The starting design is an 84-residue minibinder against bacterial RuvC, the nuclease that resolves Holliday junctions.

Target sequence: MIVLGIEPGYAIVGWGVVDYQNTRFRPLAYGAITTPADMEFSARLERIYDEMSLILAKYKPQEASVEELFFTNNKTTGIGVGQARGVILLACRKAGVPVSEYTPMQVKQAVVGYGKAEKKQVMEMTKVLLSLPSVPKPDDTADALAMAICHGHCAGSLYSKLMRRG

Starting binder: MKNEDVLRLKFEYGDYKAELIVSKSGSPILFEESKDGKILSFKIMAKIIKYILKKLKKDYKKSKYYKIMKDFLEYNLEAAEKLI

The two are predicted to dock like this:
Amino acid sequence: MIVLGIEPGYAIVGWGVVDYQNTRFRPLAYGAITTPADMEFSARLERIYDEMSLILAKYKPQEASVEELFFTNNKTTGIGVGQARGVILLACRKAGVPVSEYTPMQVKQAVVGYGKAEKKQVMEMTKVLLSLPSVPKPDDTADALAMAICHGHCAGSLYSKLMRRG
Amino acid sequence: MKNEDVLRLKFEYGDYKAELIVSKSGSPILFEESKDGKILSFKIMAKIIKYILKKLKKDYKKSKYYKIMKDFLEYNLEAAEKLI
């Protein structure tokens, strides 16, 4: 199963494509979409949409995994991320790619086996599970790959039902 | 005929506990936790997984889920050991 993981953002959108078979992962591609701060807002959203659409067309993932929004204290950043996330979901929908959402705790649990894992532990485990030479940069790319691993483990399992509480 | 069997196994290893959940569909799920809330190192995670593998071989080798649990745990053990 080819899975696209996505770390939504406004300035940086992390993405990673993995092939999940027989409880094992193989990385196919990964990277980041960037938009400069001096670019007009709607042009930034257009770039995110266009580049995500190209990724979807090139790698033809069967399913996508996106981080669930979690707002604590930064309303302005949260709105921008939410808008970018909406554009990403639209691109996936138009490409016919079903999307599943996961919380940060679900990703940590699926990748490391420990829901309170540190971000560094998740990144290091992601590197090793995918046999990468180093933890990808920017961090958003590594987070997107962890999203893909999470979905590979959770797709079609009882795990998805248990973790949807909330 | 539909048969949605779920196997939920609990383990205790010193100051740590774990739960392994498996069904017909999807990957097994492993939860690891310290009893006192301490952060788990990869060394401790590896020790917990090794303990679970020993218990599965002893008590669940004939389970229809044995192979998928073993394969999942060995993959995660190999990963954790590289990070010790």
């Amino acid at each position: 199963m080819i899975v696209l993981g996505i770390e939504p953002g406004y300035a940086i959108v992390g993405w990673g494509v993995v092939d999940y078979q027989n409880t094992r992962f193989r990385p196919l591609a990964y990277g980041a979409i960037t938009t400069p701060a001096d670019m007009e807002f709607s042009a930034r959203l257009e770039r995110i949409y266009d580049e995500m659409s190209l990724i979807l067309a090139k790698y033809k993932p069967q399913e996508a995994s996106v981080e669930e929004l979690f707002f604590t204290n930064n309303k302005t950043t949260g709105i921008g991320v939410g808008q970018a996330r909406g554009v990403i979901l639209l691109a996936c929908r138009k490409a016919g790619v079903p999307v599943s959402e996961y919380t940060p705790m679900q990703v940590k649990q699926a990748v490391v086996g420990y829901g309170k894992a540190e971000k560094k532990q998740v990144m290091e485990m992601t590197k090793v599970l995918l046999s990468l030479p180093s933890v990808p940069k920017p961090d958003d790319t590594a987070d997107a790959l962890a999203m893909a691993i999470c979905h590979g483990h959770c797709a079609g399992s009882l795990y998805s039902k248990l973790m949807r509480r909330g | 005929m539909k048969n949605e069997d779920v196997l939920r196994l609990k383990f205790e290893y010193g100051d740590y506990k774990a739960e392994l959940i498996v069904s017909k569909s999807g990957s097994p799920i492993l939860f690891e936790e310290s009893k006192d809330g301490k952060i788990l190192s990869f060394k401790i995670m590896a020790k917990i997984i090794k303990y679970i593998l020993k218990k599965l071989k002893k008590d669940y080798k004939k389970s229809k889920y044995y192979k998928i649990m073993k394969d999942f745990l060995e993959y995660n053990l190999e990963a954790a050991e590289k990070l010790i």

The binder's third strand runs past the target's Gln109 and His153 and pairs backbone to backbone with its Gly113. Helix 1 sits by target Tyr114 and Gln121, while helix 2 covers target Met125, Val128 and Leu129 and reaches Arg24. All structures and binding effects here are computed, not measured. Each mutant is built on, and compared with, the best design so far, which I call the template.

## Ser25Trp

Ser25, in a binder loop, hydrogen-bonds to the backbone of target Gly156. Ser25Trp is predicted to leave the binder less able to bind RuvC. The tryptophan only grazes target Gly156 and Ser157, so it probably gives up a polar contact without burying enough surface to compensate. Ser25 stays.

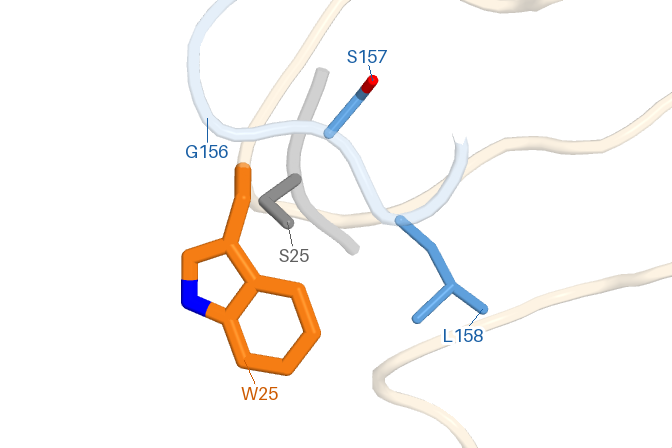
Ser25Trp, with the old side chain in gray, the new one in orange, and target Gly156, Ser157 and Leu158 in blue. These views use one predicted model apiece and draw its polar contacts as dashes; the description keeps to bonds found in a majority of the models.

## Ser27Lys

Ser27, on the binder's third strand, rests against target His153. The computed call on Ser27Lys is about even. The lysine reaches target Tyr20 and hydrogen-bonds to the backbone of Gly152 and Ala155, but binder Ser25 loses its hydrogen bond. Gains and losses may cancel, and the template is unchanged.

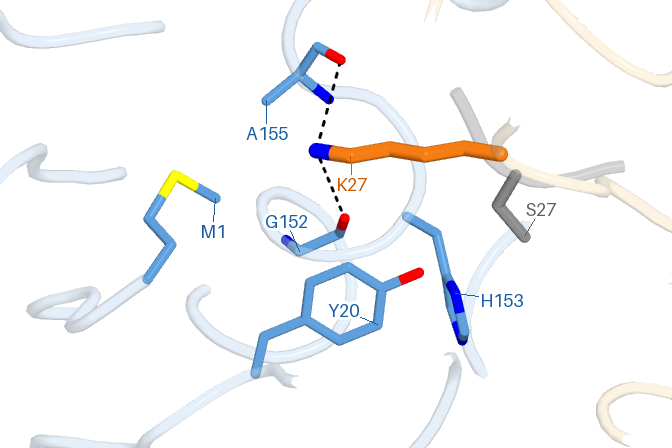
Ser27Lys beside target Tyr20, Gly152, His153 and Ala155.

## Tyr75Phe

Tyr75, on binder helix 2, lies against target Thr23, Arg24, Phe25 and Leu129 and hydrogen-bonds to the Leu129 backbone. The modelled interaction suffers with Tyr75Phe. Phenylalanine still touches Arg24 and Leu129 but loses the rest, suggesting that the hydroxyl both bonds to the target and seats the ring. The tyrosine stays.

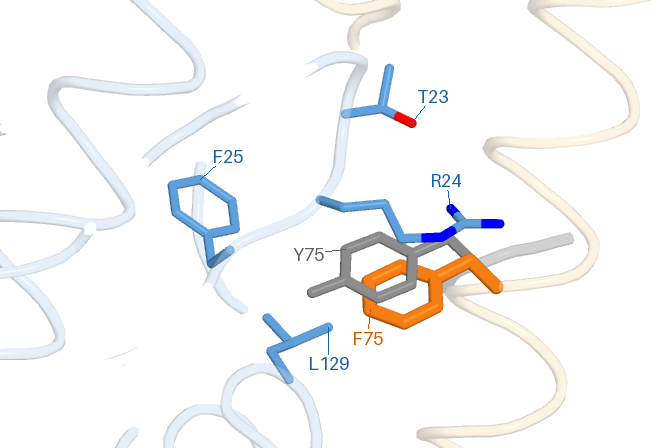
Tyr75Phe with target Thr23, Arg24, Phe25 and Leu129.

## Gly26Asp/Phe42Gln

Binder Gly26, on strand 3, skims the target loop from Ala155 to Ser157, and Phe42, on helix 1, contacts target Gln121. Set against the template, this mutant is predicted to be a far weaker binder and is dropped. It has no reliable placement on RuvC. Crowding at the loop or loss of aromatic packing could be responsible, but the two cannot be separated.

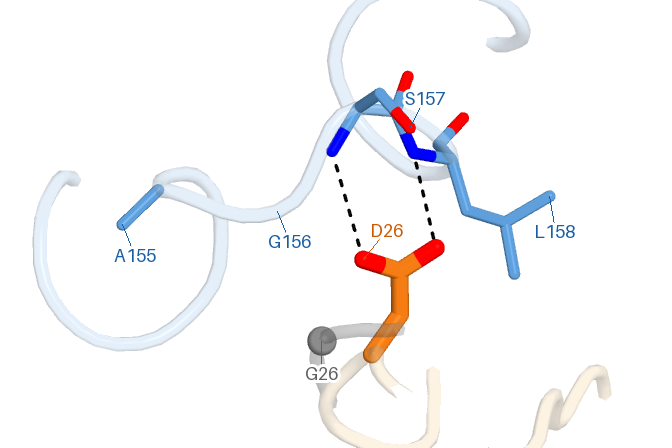
Gly26Asp by target Ala155, Gly156, Ser157 and Leu158.

## Phe31Asp

Binder Phe31, on strand 3, leans on target Gln109. Phe31Asp is expected to leave the binder better able to bind, and it becomes the template. Aspartate keeps the Gln109 contact. Binder Ser27 gains backbone pairing with target His153, while binder Leu30 loses its hydrogen bond to Gln109. A small polar residue may let the strand settle differently, though the contacts do not clearly explain the gain.

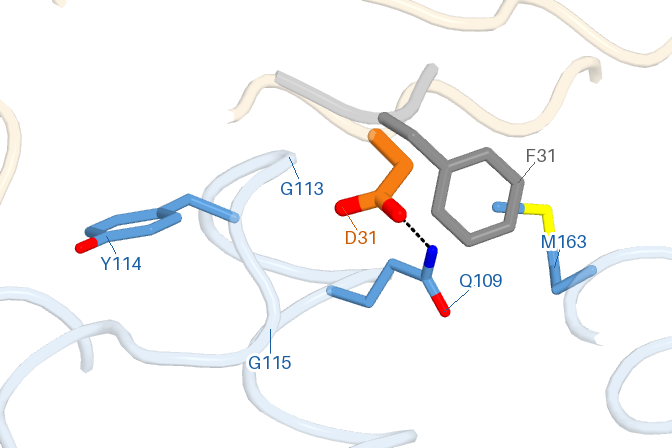
Phe31Asp with target Gln109, Gly113, Tyr114 and Gly115.

## Gly26Asn/Leu83Asn

Binder Gly26 now brushes target His153 and Ala155, and Leu83, at the end of helix 2, sits against target Glu124, Met125 and Val128. The computed call is far worse, so neither mutation is kept. No dependable bound arrangement emerges. Replacing glycine may strain the strand, and asparagine is a poor substitute for leucine on a largely hydrophobic patch, but either could be the cause.

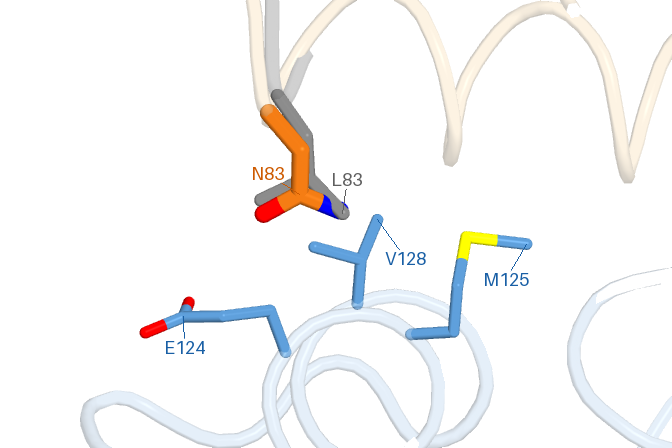
Leu83Asn facing target Glu124, Met125 and Val128.

## Ser27Lys with Asp31 in place

In this template, binder Ser27 hydrogen-bonds to target Tyr20 and His153 and also pairs with the His153 backbone. With Ser27Lys, the predicted interaction suffers badly. The binder shifts, the lysine finds no lasting partner, and binder Ser25 loses its bond to target Gly156. A mutation that was neutral earlier is now rejected, perhaps because the serine has more to lose.

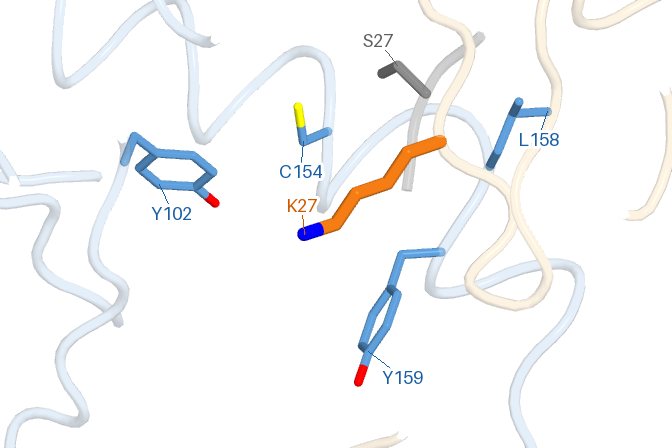
Ser27Lys, with the old binder laid onto the new pose, near target Tyr102, Cys154, Leu158 and Tyr159.

## Tyr75Trp

Binder Tyr75 still bridges target Thr23, Arg24 and Phe25 to Leu129. Compared with the template, Tyr75Trp is modelled as a far weaker binder and is discarded. The indole keeps those neighbours and adds target His153, but the hydrogen bond to Leu129 disappears, and binder Ile68 and Phe72 come away from Thr23. Extra bulk apparently cannot replace a well-placed hydroxyl.

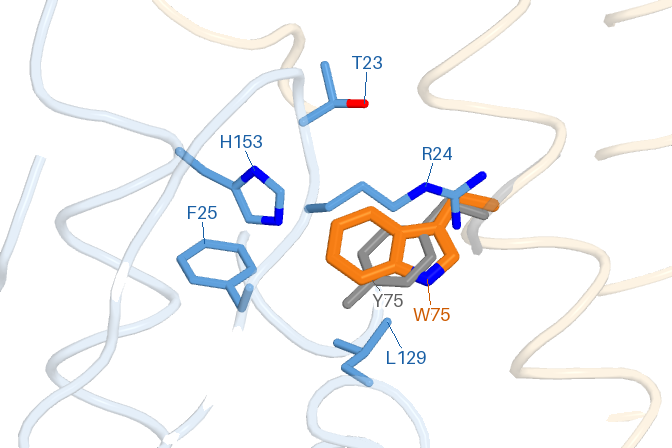
Tyr75Trp among target Thr23, Arg24, Phe25, Leu129 and His153.

## Asn76Tyr

Asn76, on binder helix 2, touches only target Met125. Asn76Tyr is predicted to improve binding and joins the template. The ring fits against target Val111, Val112, Leu129 and His153, with hydrogen bonds to His153 and the backbone of Ala110 and Val111. Tyrosine likely fills a hydrophobic recess that asparagine leaves open, while bringing a hydroxyl to its polar groups.

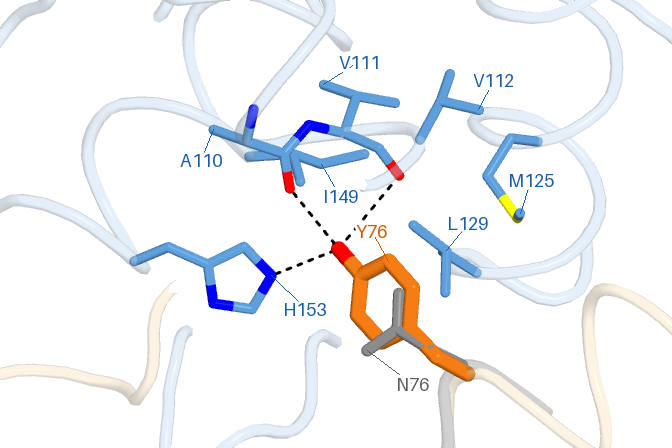
Asn76Tyr with target Ala110, Val111, Val112, Met125, Leu129 and His153.

## Ile29Leu/Glu32Ser

On binder strand 3, Ile29 contacts target Tyr159 and Glu32 pairs with the backbone of target Gly113. The computed call is better, and both mutations carry forward. Leu29 extends its packing to target Ala110 and Cys154, while Ser32 keeps the pairing and adds a hydrogen bond to the Gly113 backbone. Binder Gly26 also pairs with target Ala155. The strand seems to fit more closely, though neither mutation can be credited alone.

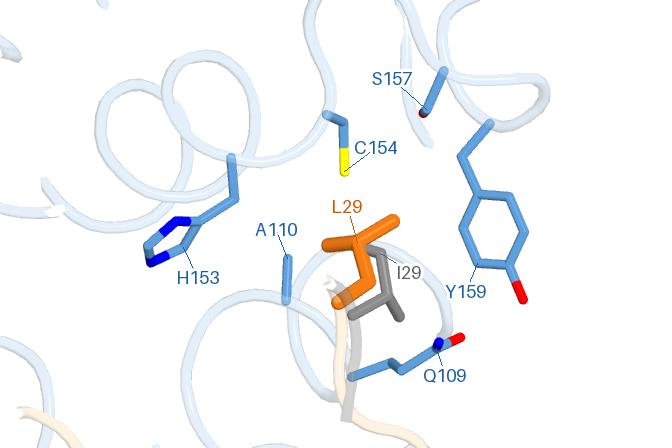
Ile29Leu near target Ala110, Cys154 and Tyr159.

## Gly26Tyr/Tyr75Glu

Binder Gly26 has its new backbone bond to target Ala155, and Tyr75 contacts target Thr23, Arg24 and Leu129. The modelled interaction suffers severely when both are replaced, and the template stands. There is no trustworthy complex to inspect. Plausibly tyrosine crowds the target loop, or glutamate cannot make up for the lost ring even with Arg24 nearby.

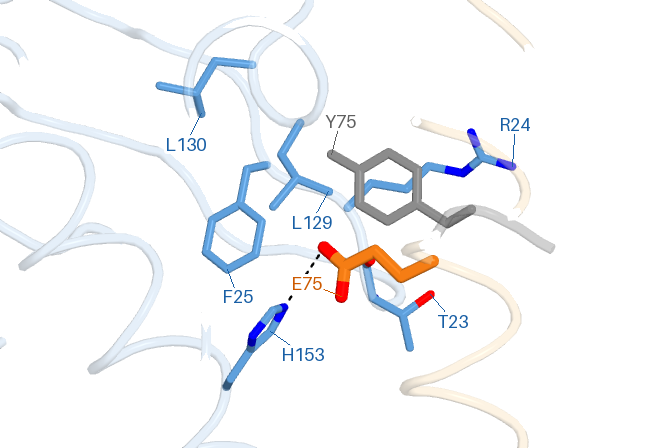
Tyr75Glu beside target Thr23, Arg24, Phe25 and Leu129.

## Tyr76Ala

Binder Tyr76 occupies the recess lined by target Val111, Val112, Leu129 and His153. Against the template, Tyr76Ala is a weaker binder in the prediction. Alanine makes no persistent contact with RuvC, which supports the idea that this position needs tyrosine's reach. Ring and hydroxyl are removed together, so their separate contributions remain unknown. Tyr76 stays.

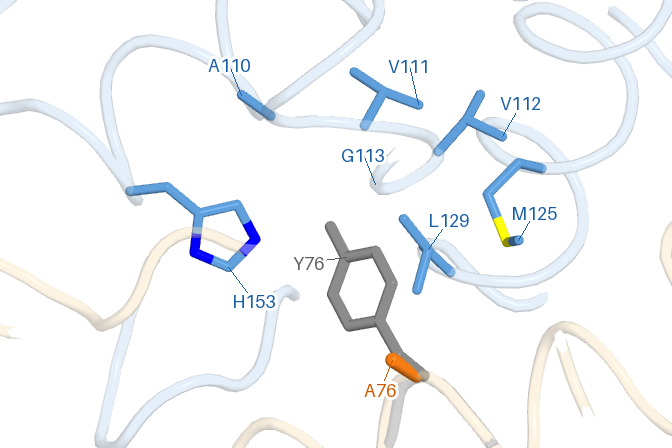
Tyr76Ala with target Ala110, Val111, Val112, Leu129 and His153.

## Tyr75Lys

Binder Tyr75 lies alongside target Arg24 while hydrogen-bonding to the Leu129 backbone. Tyr75Lys is expected to leave the binder less able to bind and is not kept. The tyrosine's contacts vanish, and a positive charge now sits near Arg24. Binder Gly26 and Ser27 also lose their backbone pairing with the target. Repulsion probably adds to the cost of losing the ring and hydroxyl.

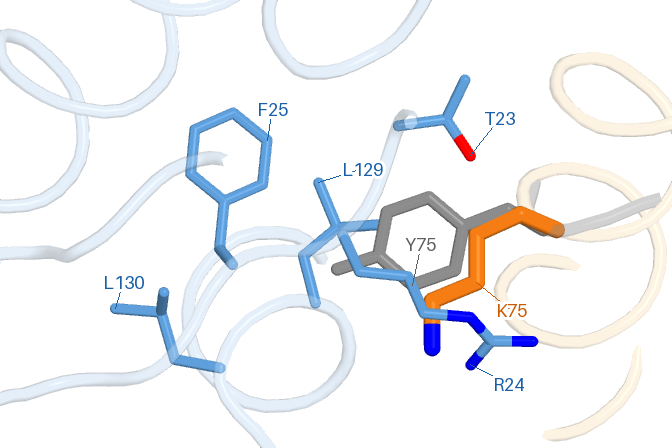
Tyr75Lys next to target Thr23, Arg24, Phe25 and Leu129.

## Ser27Lys/Ile39Lys

Binder Ser27 hydrogen-bonds to both the backbone and side chain of target His153, and Ile39, in a binder loop, rests on target Tyr114. The computed call is better, making this mutant the template. Lys27 lies against target Tyr20 and His153 and bonds to the Gly152 backbone, while Lys39 hardly reaches Tyr114. Binder Ser25 gains a hydrogen bond to target Ala155, and binder Pro28 meets target Thr23.

Ser27Lys alone was neutral on one template and very harmful on another. The intervening mutations may help accommodate it, or Ile39Lys may supply a gain that its contacts do not explain.

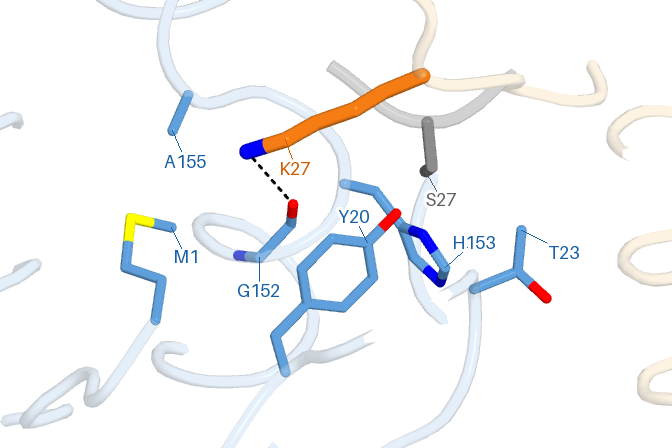
Ser27Lys with target Tyr20, Thr23, Gly152, His153 and Ala155.

## Lys27Ala/Phe42Asp

Binder Lys27 spans target Tyr20, Gly152 and His153, and binder Phe42 still contacts target Gln121. The predicted interaction suffers with this pair, so it is dropped. Ala27 retains only His153, while Asp42 hydrogen-bonds to Gln121. That bond apparently does not offset the lost contacts, though the cost cannot be assigned to one position.

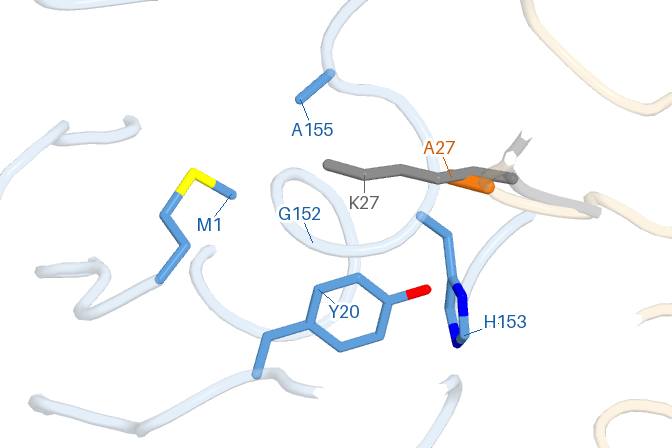
Lys27Ala near target Tyr20, Gly152, His153 and Ala155.

## What RuvC wants from a binder

The best design overall carries Ser27Lys/Ile29Leu/Phe31Asp/Glu32Ser/Ile39Lys/Asn76Tyr. It is predicted to bind far better than the start, with a confidently modelled interface.

Final binder: MKNEDVLRLKFEYGDYKAELIVSKSGKPLLDSESKDGKKLSFKIMAKIIKYILKKLKKDYKKSKYYKIMKDFLEYYLEAAEKLI

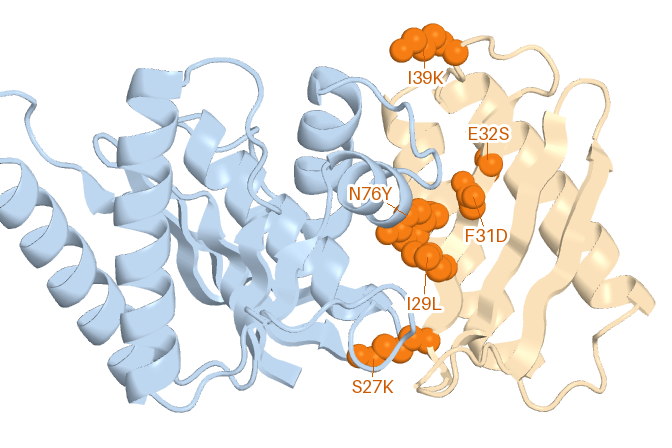
The final complex, with the target in pale blue, the binder in pale orange, and side chains that differ from the start as orange spheres.

The predictions favor neighbouring tyrosines on binder helix 2, each combining ring packing with hydrogen bonding to the target backbone: Tyr75 at Leu129, and Tyr76 at Ala110, beside His153. Further along, the binder's nonpolar Ala79 and Leu83 cover target Met125 and Val128.

They also favor a closely fitting third strand, with leucine at 29 against target Ala110, Cys154 and Tyr159, aspartate at 31 by Gln109, and serine at 32 bonded to Gly113. Of these, only Asp31 is tested alone. Lysine at binder position 27 is favored only on the later template and together with Lys39, so recheck it in any new background.

On the binder, the predictions argue against phenylalanine, tryptophan or lysine at 75, a short side chain at 76, and tryptophan at 25. Keeping Gly26, Phe42 and Leu83 also looks prudent, although the evidence for each comes only from double mutants.